Scientist: A phenylalanine ringed by binder side chains stands out on this target, a MarR family transcriptional regulator from Kyrpidia. The binder is an 85-residue minibinder.

Target: MKQMEPDPAGLERFFEHLQAVNRYVRGGWFGEPRRQPTRVQWIILRKLQRTGGCSVGELAQRVDVGPSAMSQMLDRLERVGWLSREPDPRDARGRTVRLTPRGEEVVRAVEQEWIRRLAKPFARLESDEQKQLLALMDKLAQFVREEGR

Starting binder: PGYFSWDTFLALFDIGNDIDDFVANPDATPADWAAFFRRFLRRLRRLRRRLRRRSGGNPAAMETFRRIARRLLRQFLRGFRRKFA

Structure prediction before any mutation:
């Protein structure tokens, strides 16, 4: 049996469980919810970390928003000191967005806290279950990368 | 082929996180809630169109989207009721 179309209810259940795990990992951290990046802000910060910097247009495309909304999001992030905008060497009218040292620290701290919080429930899985889960996630991640191309 | 797009799945997941973050904001005004809801609906419509295009209107893919979108709407309305009840 090769490939079967997934049951819509099954995919909804998968979505629900991902939300539950994600809420747990993100929940209660720092005790000040507004001091943490939102998911969209996180996507922006993570992309900047991975690329070392990118244009406003590239960010707008990544988060699927118009230029005005992107500008407002970037204004907020720059105001809290997590990123900066510089003239784009390739386009005198354009801006290159980069993380600040504070923004780099924020990304690292968030990732460290996520790993720390996930470790407890993950450790409750038996060793074989941990290996099976990771193998299935590796497989799913590969399929996702292929679909996105 | 006509399977549910993982890009769409992740975008829906991001919307869920944005709802949680927004609902947790004690300073959000009624105007902020209205603006968030309009953006939420607009983003769902864009994702639905993209999924329909990529999946060729695959019934299972569209049903999956409908189920998750409805869940997200309920999530938002629960937050709204908690704020303004």
């Amino acid at each position: 049996m090769k490939q079967m179309e997934p049951d819509p209810a099954g995919l909804e259940r998968f979505f629900e469980h991902l939300q539950a795990v994600n809420r747990y990992v993100r929940g209660g951290w720092f005790g000040e919810p507004r001091r943490q990046p939102t998911r969209v802000q996180w996507i922006i910060l993570r992309k900047l970390q991975r690329t070392g910097g990118c244009s406003v247009g590239e960010l707008a495309q990544r988060v699927d928003v118009g230029p005005s909304a992107m500008s407002q999001m970037l204004d907020r992030l720059e105001r809290v000191g997590w990123l900066s905008r510089e003239p784009d060497p390739r386009d005198a009218r354009g801006r290159t967005v980069r993380l600040t040292p504070r923004g780099e620290e924020v990304v690292r701290a968030v990732e460290q806290e996520w790993i720390r919080r996930l470790a407890k429930p993950f450790a409750r899985l038996e060793s074989d279950e941990q290996k099976q889960l990771l193998a299935l996630m590796d497989k799913l991640a590969q399929f996702v990368r292929e679909e996105g191309r | 082929p006509g399977y549910f797009s993982w890009d769409t799945f992740l975008a829906l997941f991001d919307i869920g996180n944005d709802i949680d973050d927004f609902v947790a904001n004690p300073d959000a005004t009624p105007a902020d809630w209205a603006a968030f809801f309009r953006r939420f609906l607009r983003r769902l419509r864009r994702l639905r169109r993209r999924l329909r295009r990529r999946s060729g209107g695959n019934p299972a893919a569209m049903e999956t989207f409908r189920r998750i979108a409805r869940r997200l709407l309920r999530q938002f309305l629960r937050g709204f009721r908690r704020k303004f009840a």

Colleague: That is target Phe15. The structures and binding effects here are all computed, not measured.

Scientist: The first mutant changes binder Trp6 to Arg and Asp7 to Glu. Trp6 rests against target Phe14, Leu140 and Val144; Asp7 has no lasting contact. Which way would binding move?

Colleague: Downward, the predictions say, so the starting design stays. Arg6 lies against target Val144, Glu147 and Gly148, and its charge probably suits the hydrophobic patch poorly.

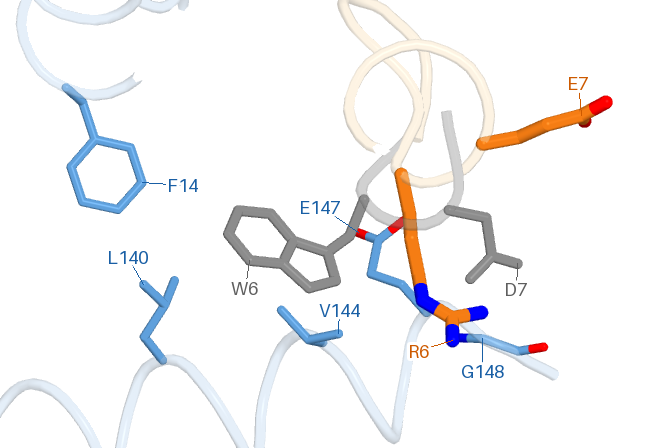
Trp6 to Arg and Asp7 to Glu near target Phe14 and Val144, with old side chains gray, new ones orange and target residues blue. In every panel, a dashed line is a polar contact in that particular model; the discussion ignores those that don't recur across predictions.

Scientist: Rate Asp20 to Ala, Arg43 to Glu and Arg67 to Leu. Asp20 and Arg67 form salt bridges with target Arg23 and Glu12 respectively; Arg43 has no steady partner.

Colleague: Harmful, as modelled. No reliable pose emerges, though losing those charge pairs is a plausible cause.

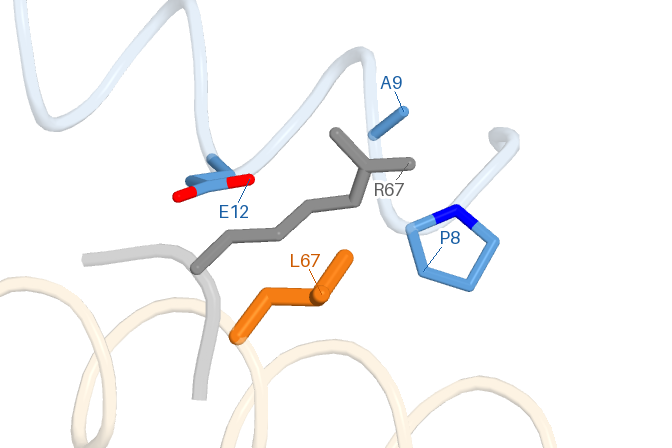
Arg67 to Leu beside target Pro8, Ala9 and Glu12.

Scientist: How do Phe9 to Ile, Ala60 to Gln and Ile68 to Ala affect the bound state? Phe9 meets target Phe14, Phe15 and Leu18, Ile68 shares Phe15, and Ala60 grazes the target's N-terminal stretch.

Colleague: It is predicted to be greatly destabilised, with the binder's placement uncertain. Smaller side chains may leave target Phe15 poorly covered.

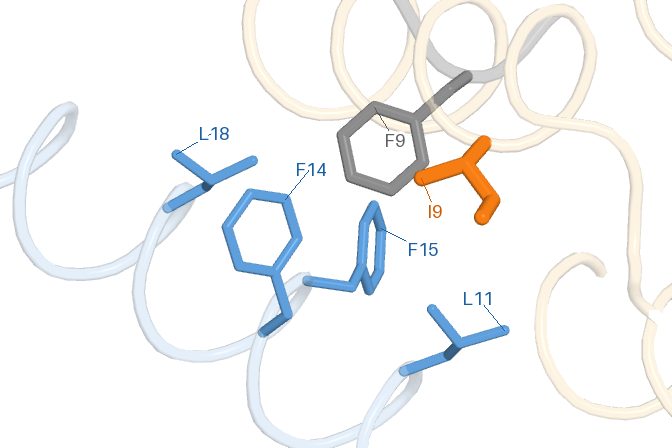
Phe9 to Ile among target Phe14, Phe15 and Leu18.

Scientist: Suppose we change Trp6 to Val, at the hydrophobic patch, and Asp20 to Gln, opposite target Arg23. Where does binding go?

Colleague: It is expected to fall. Val6 reaches only target Val144 and Glu147, while Gln20 touches Arg23 without a salt bridge. Either loss could matter.

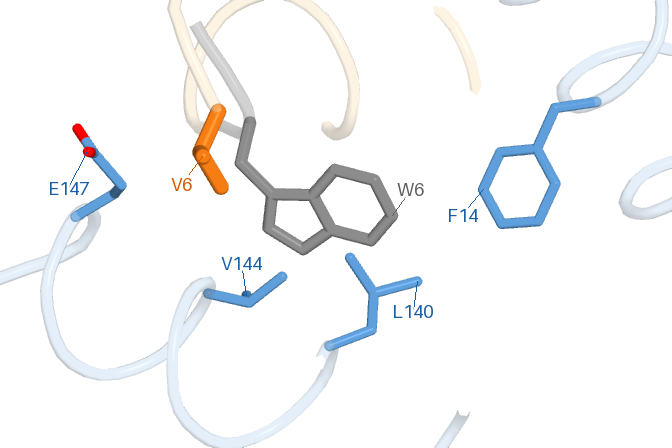
Trp6 to Val near target Phe14, Val144 and Glu147.

Scientist: How do you rate Phe13 to Asn with Asp27 to Thr? Phe13 lies across target Phe15, Leu18, Gln19 and Asn22; Asp27, in a loop, holds nothing.

Colleague: Harmful, by prediction. Asn13 hydrogen-bonds to target Asn22, while binder Asn17 loses its bond there. A small amide probably cannot replace the ring's broad packing.

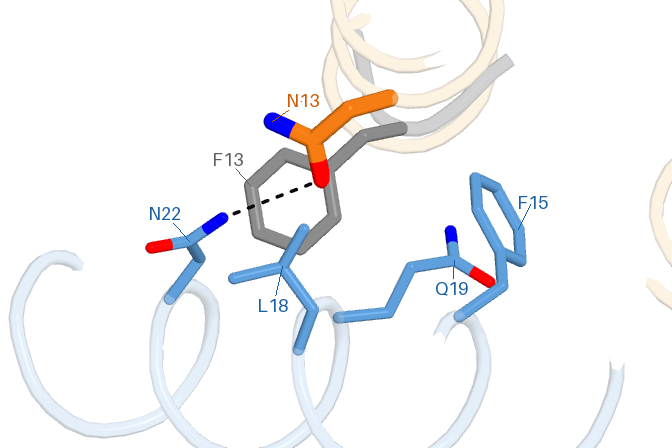
Phe13 to Asn facing target Phe15, Leu18, Gln19 and Asn22.

Scientist: What do Tyr3 to Ser and Asp7 to Arg do to the bound state? Tyr3, in a loop, leans on target Gln3, Glu5 and Pro6; Asp7 is unengaged.

Colleague: They are predicted to stabilise it, making this the best design so far, which the next mutants inherit. Ser3 only brushes target Glu5, but Arg7 hydrogen-bonds through its backbone to target Glu147 and also bonds to Gly148's backbone. That anchoring may explain the gain, though neither mutation appears alone.

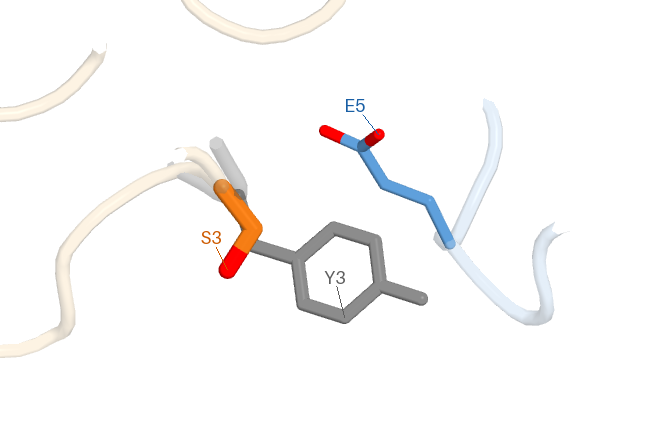
Tyr3 to Ser near target Glu5, with the old binder overlaid on the new pose.

Scientist: Which way would binding move with Asp21 to Tyr and Ile68 to Tyr? Asp21 now pairs with target Arg26 and Arg39, and Ile68 touches target Phe15.

Colleague: Sharply downward in the predictions, with no dependable pose. Lost charge and crowding are both possible causes.

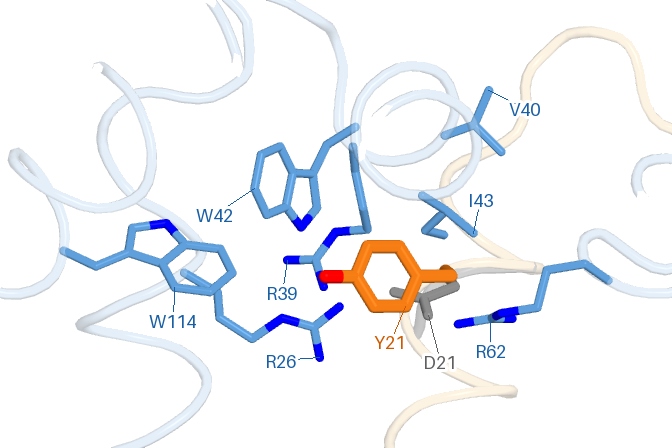
Asp21 to Tyr near target Arg26 and Arg39, with the mutant overlaid on the earlier pose.

Scientist: Rate Asn17 to Ala with Leu51 to Asn. Asn17 hydrogen-bonds to target Asn22 and Arg26; Leu51, in helix 2, has no regular target contact.

Colleague: Beneficial, as computed, and both carry forward. Ala17 sits against target Arg39, which gains salt bridges to binder Asp14 and Asp18 while losing the one to Asp21. The smaller side chain may let that arginine settle between the acids.

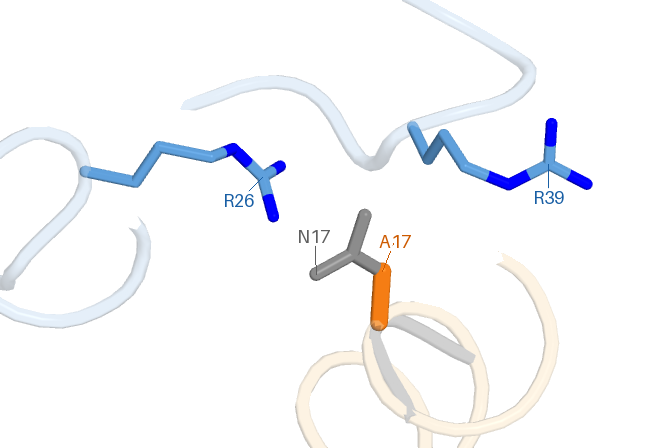
Asn17 to Ala near target Arg26 and Arg39, with the old binder overlaid on the new pose.

Scientist: How does the bound state take Phe9 to His and Asp21 to His? Phe9 adjoins target Phe14, Phe15 and Leu18. Asp21 pairs with target Arg26, touches Thr38 and bonds to Arg39's backbone.

Colleague: It is strongly destabilised, the predictions suggest, and no clear pose remains. Histidine presumably supplies neither phenylalanine's hydrophobicity nor aspartate's charge.

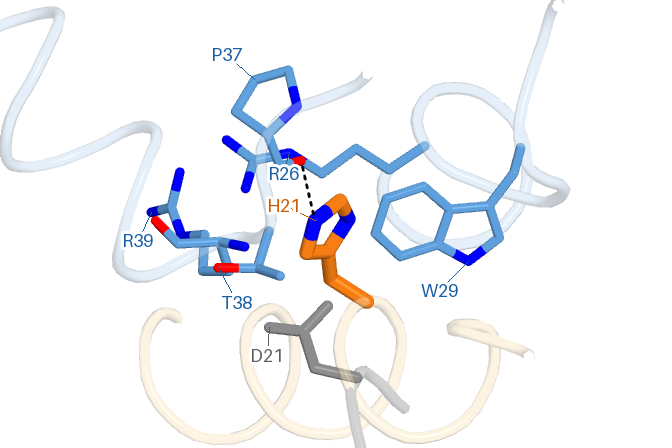
Asp21 to His beside target Arg26, Thr38 and Arg39.

Scientist: Where would Ala24 to Pro, Ala60 to Val and Thr64 to Ile send binding? Ala24 has no target partner, Ala60 meets target Glu5, and Thr64 meets target Pro8 and Leu11.

Colleague: Far downward, as modelled. Without a trustworthy pose the cause is unclear, but proline may distort helix 1, or isoleucine may crowd the interface.

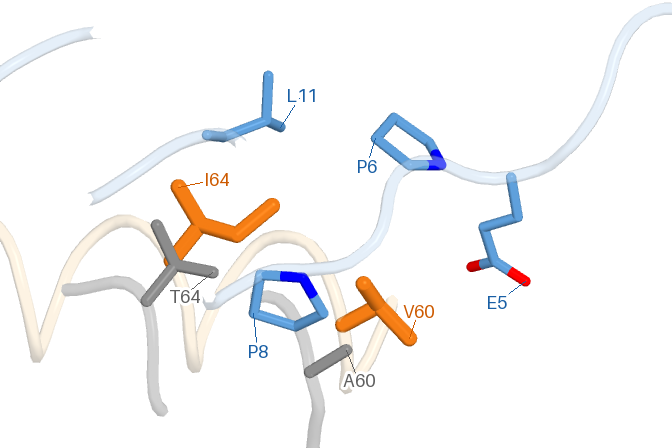
Thr64 to Ile and Ala60 to Val near target Glu5, Pro8 and Leu11.

Scientist: Rate Trp6 to Ile, Ala61 to Phe and Glu63 to Ile. Trp6 covers its hydrophobic patch and target Glu147, Ala61 skims target Glu5, and Glu63 touches target Pro8.

Colleague: The expected effect is harmful. Ile6 keeps target Val144 and gains Phe143 but loses Phe14 and Leu140. Phe61 meets target Glu5 and Pro6, and Ile63 keeps Pro8. The added contacts perhaps cannot make up for the large ring.

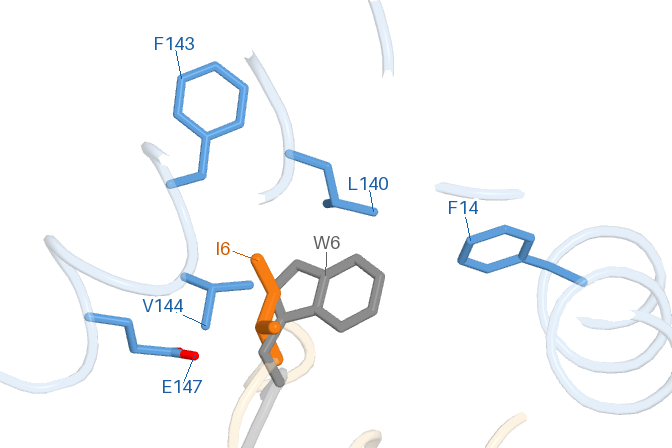
Trp6 to Ile among target Phe14, Phe143 and Val144.

Scientist: What becomes of the bound state with Asp21 to Trp and Glu63 to Tyr? Their partners include target Arg26 and Pro8 respectively.

Colleague: A large destabilisation is predicted. Tyr63 still touches Pro8, while Trp21 lies against target Trp29 and Arg39. Losing the aspartate's salt bridge and backbone bond is the likelier cost.

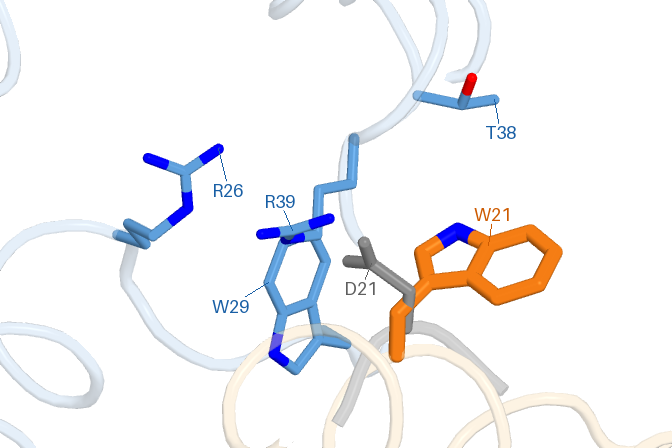
Asp21 to Trp near target Arg26, Trp29 and Arg39.

Scientist: If the best design so far acquires Leu10 to Gln, Phe22 to Leu and Ala60 to Val, which way does binding move? Leu10 grazes target Val144, Phe22 has no firm contact, and Ala60 meets target Glu5.

Colleague: Upward, by prediction, and all are kept. Val60 reaches target Pro8 as well as Glu5; Gln10 and Leu22 hold nothing on the target. Valine's extra packing may help, though it is not isolated, and the earlier Val60 mutant probably suffers from its other mutations.

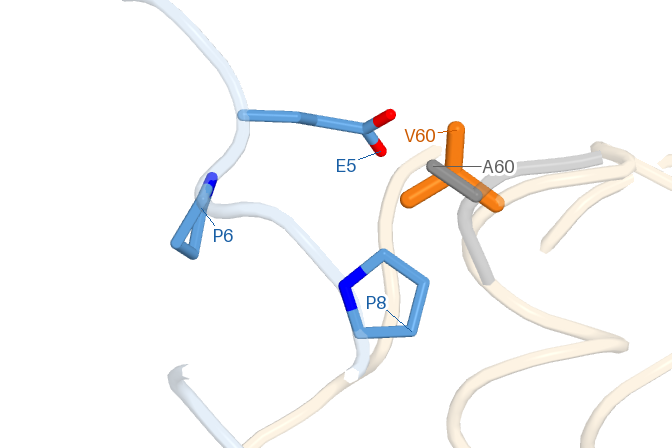
Ala60 to Val beside target Glu5, Pro6 and Pro8.

Scientist: How would you rate Asp14 to Glu with Asp27 to Arg? Asp14 both packs and pairs with target Arg39; Asp27 has no steady partner.

Colleague: Harmful, in the predictions. Glu14 keeps the salt bridge but not the packing, Arg27 finds no partner, and binder Asp21 loses target Thr38 and the Arg39 backbone. The longer acid may unsettle this network.

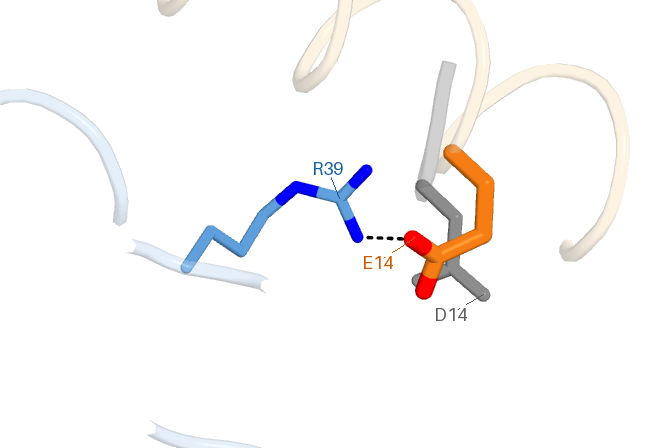
Asp14 to Glu facing target Arg39.

Scientist: And the bound state after Asp18 to Trp and Asp21 to Arg? These acids pair with target Arg39 and Arg26 respectively.

Colleague: Severely destabilised, as computed. Trp18 makes no lasting contact and Arg21 only brushes target Arg39. Both salt bridges disappear, and the target's arginines probably repel the new one.

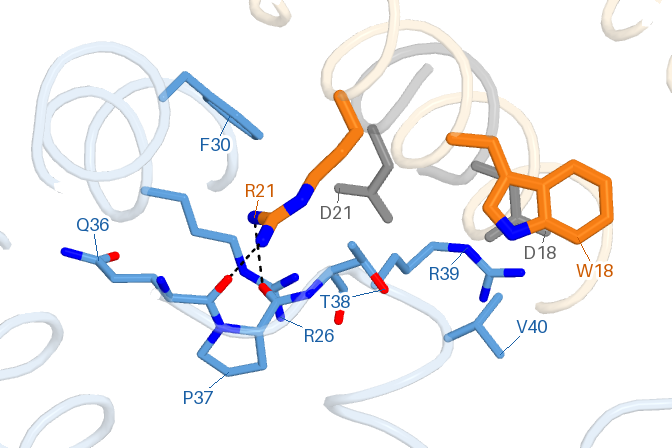
Asp21 to Arg and Asp18 to Trp near target Arg26, Thr38 and Arg39.

Scientist: Where does binding head with Arg7 to Gln, Ala17 to Thr and Asp21 to Asn? Arg7 holds target Gly148, Ala17 touches target Arg39, and Asp21 engages target Arg26, Thr38 and Arg39.

Colleague: Predicted binding drops. Gln7 lets go, Thr17 bonds to target Asn22 and touches Arg26 and Arg39, and Asn21 makes only a hydrogen bond to Arg26. The lost anchor and charge may outweigh threonine's additions.

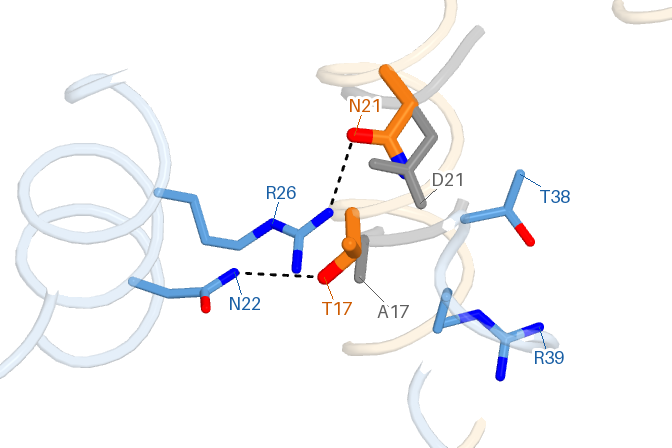
Asp21 to Asn and Ala17 to Thr near target Asn22, Arg26 and Arg39.

Scientist: Rate Ser3 to His with Asp27 to Trp. Both are in loops, Ser3 skimming target Glu5 and Asp27 unengaged.

Colleague: About neutral, as modelled, so neither is kept. His3 rests on target Glu5 and Trp27 finds no partner. Binder Trp6 loses target Phe14, suggesting that contact alone does not explain tryptophan's apparent value.

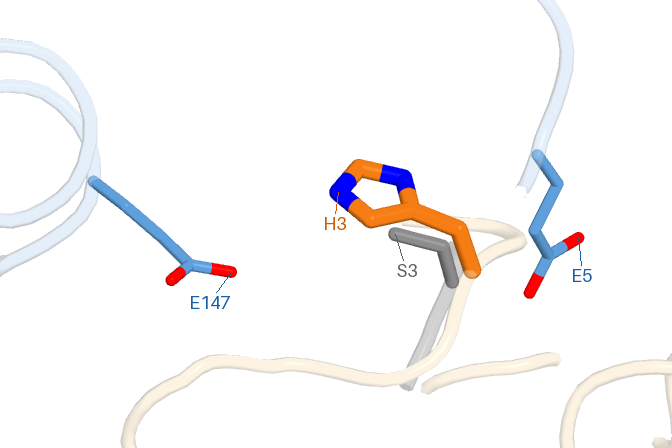
Ser3 to His with target Glu5 and Glu147.

Scientist: Which design is best overall?

Colleague: The one combining Tyr3 to Ser, Asp7 to Arg, Leu10 to Gln, Asn17 to Ala, Phe22 to Leu, Leu51 to Asn and Ala60 to Val. Its predicted binding is far better than the start's, with a confidently modelled interface.

Final binder: PGSFSWRTFQALFDIGADIDDLVANPDATPADWAAFFRRFLRRLRRLRRRNRRRSGGNPVAMETFRRIARRLLRQFLRGFRRKFA

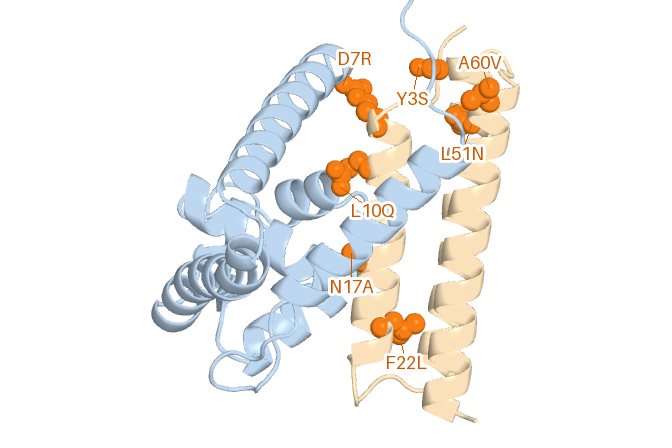
The final complex, with the target pale blue, the binder pale orange and side chains that differ from the start as orange spheres.

Scientist: So what does this target want?

Colleague: The mutations come in groups, so individual roles are inferred. The predictions favor hydrophobic cover for target Phe15 and its neighbours, from binder Phe9, Leu12, Phe13, Ile68 and Leu72. They favor Trp6 against target Val144, Arg7 by target Gly148, and Val60 near target Pro8.

They also favor matched charges: binder Asp14 and Asp18 with a small Ala17 at target Arg39, Asp20 at target Arg23, Asp21 at target Arg26, and Arg67 and Arg71 facing target Glu12 and Glu16. They argue against shrinking the aromatics at binder positions 6, 9 and 13 or making them polar, against proline in helix 1, and especially against replacing Asp21, since every mutant lacking it is predicted to bind less well.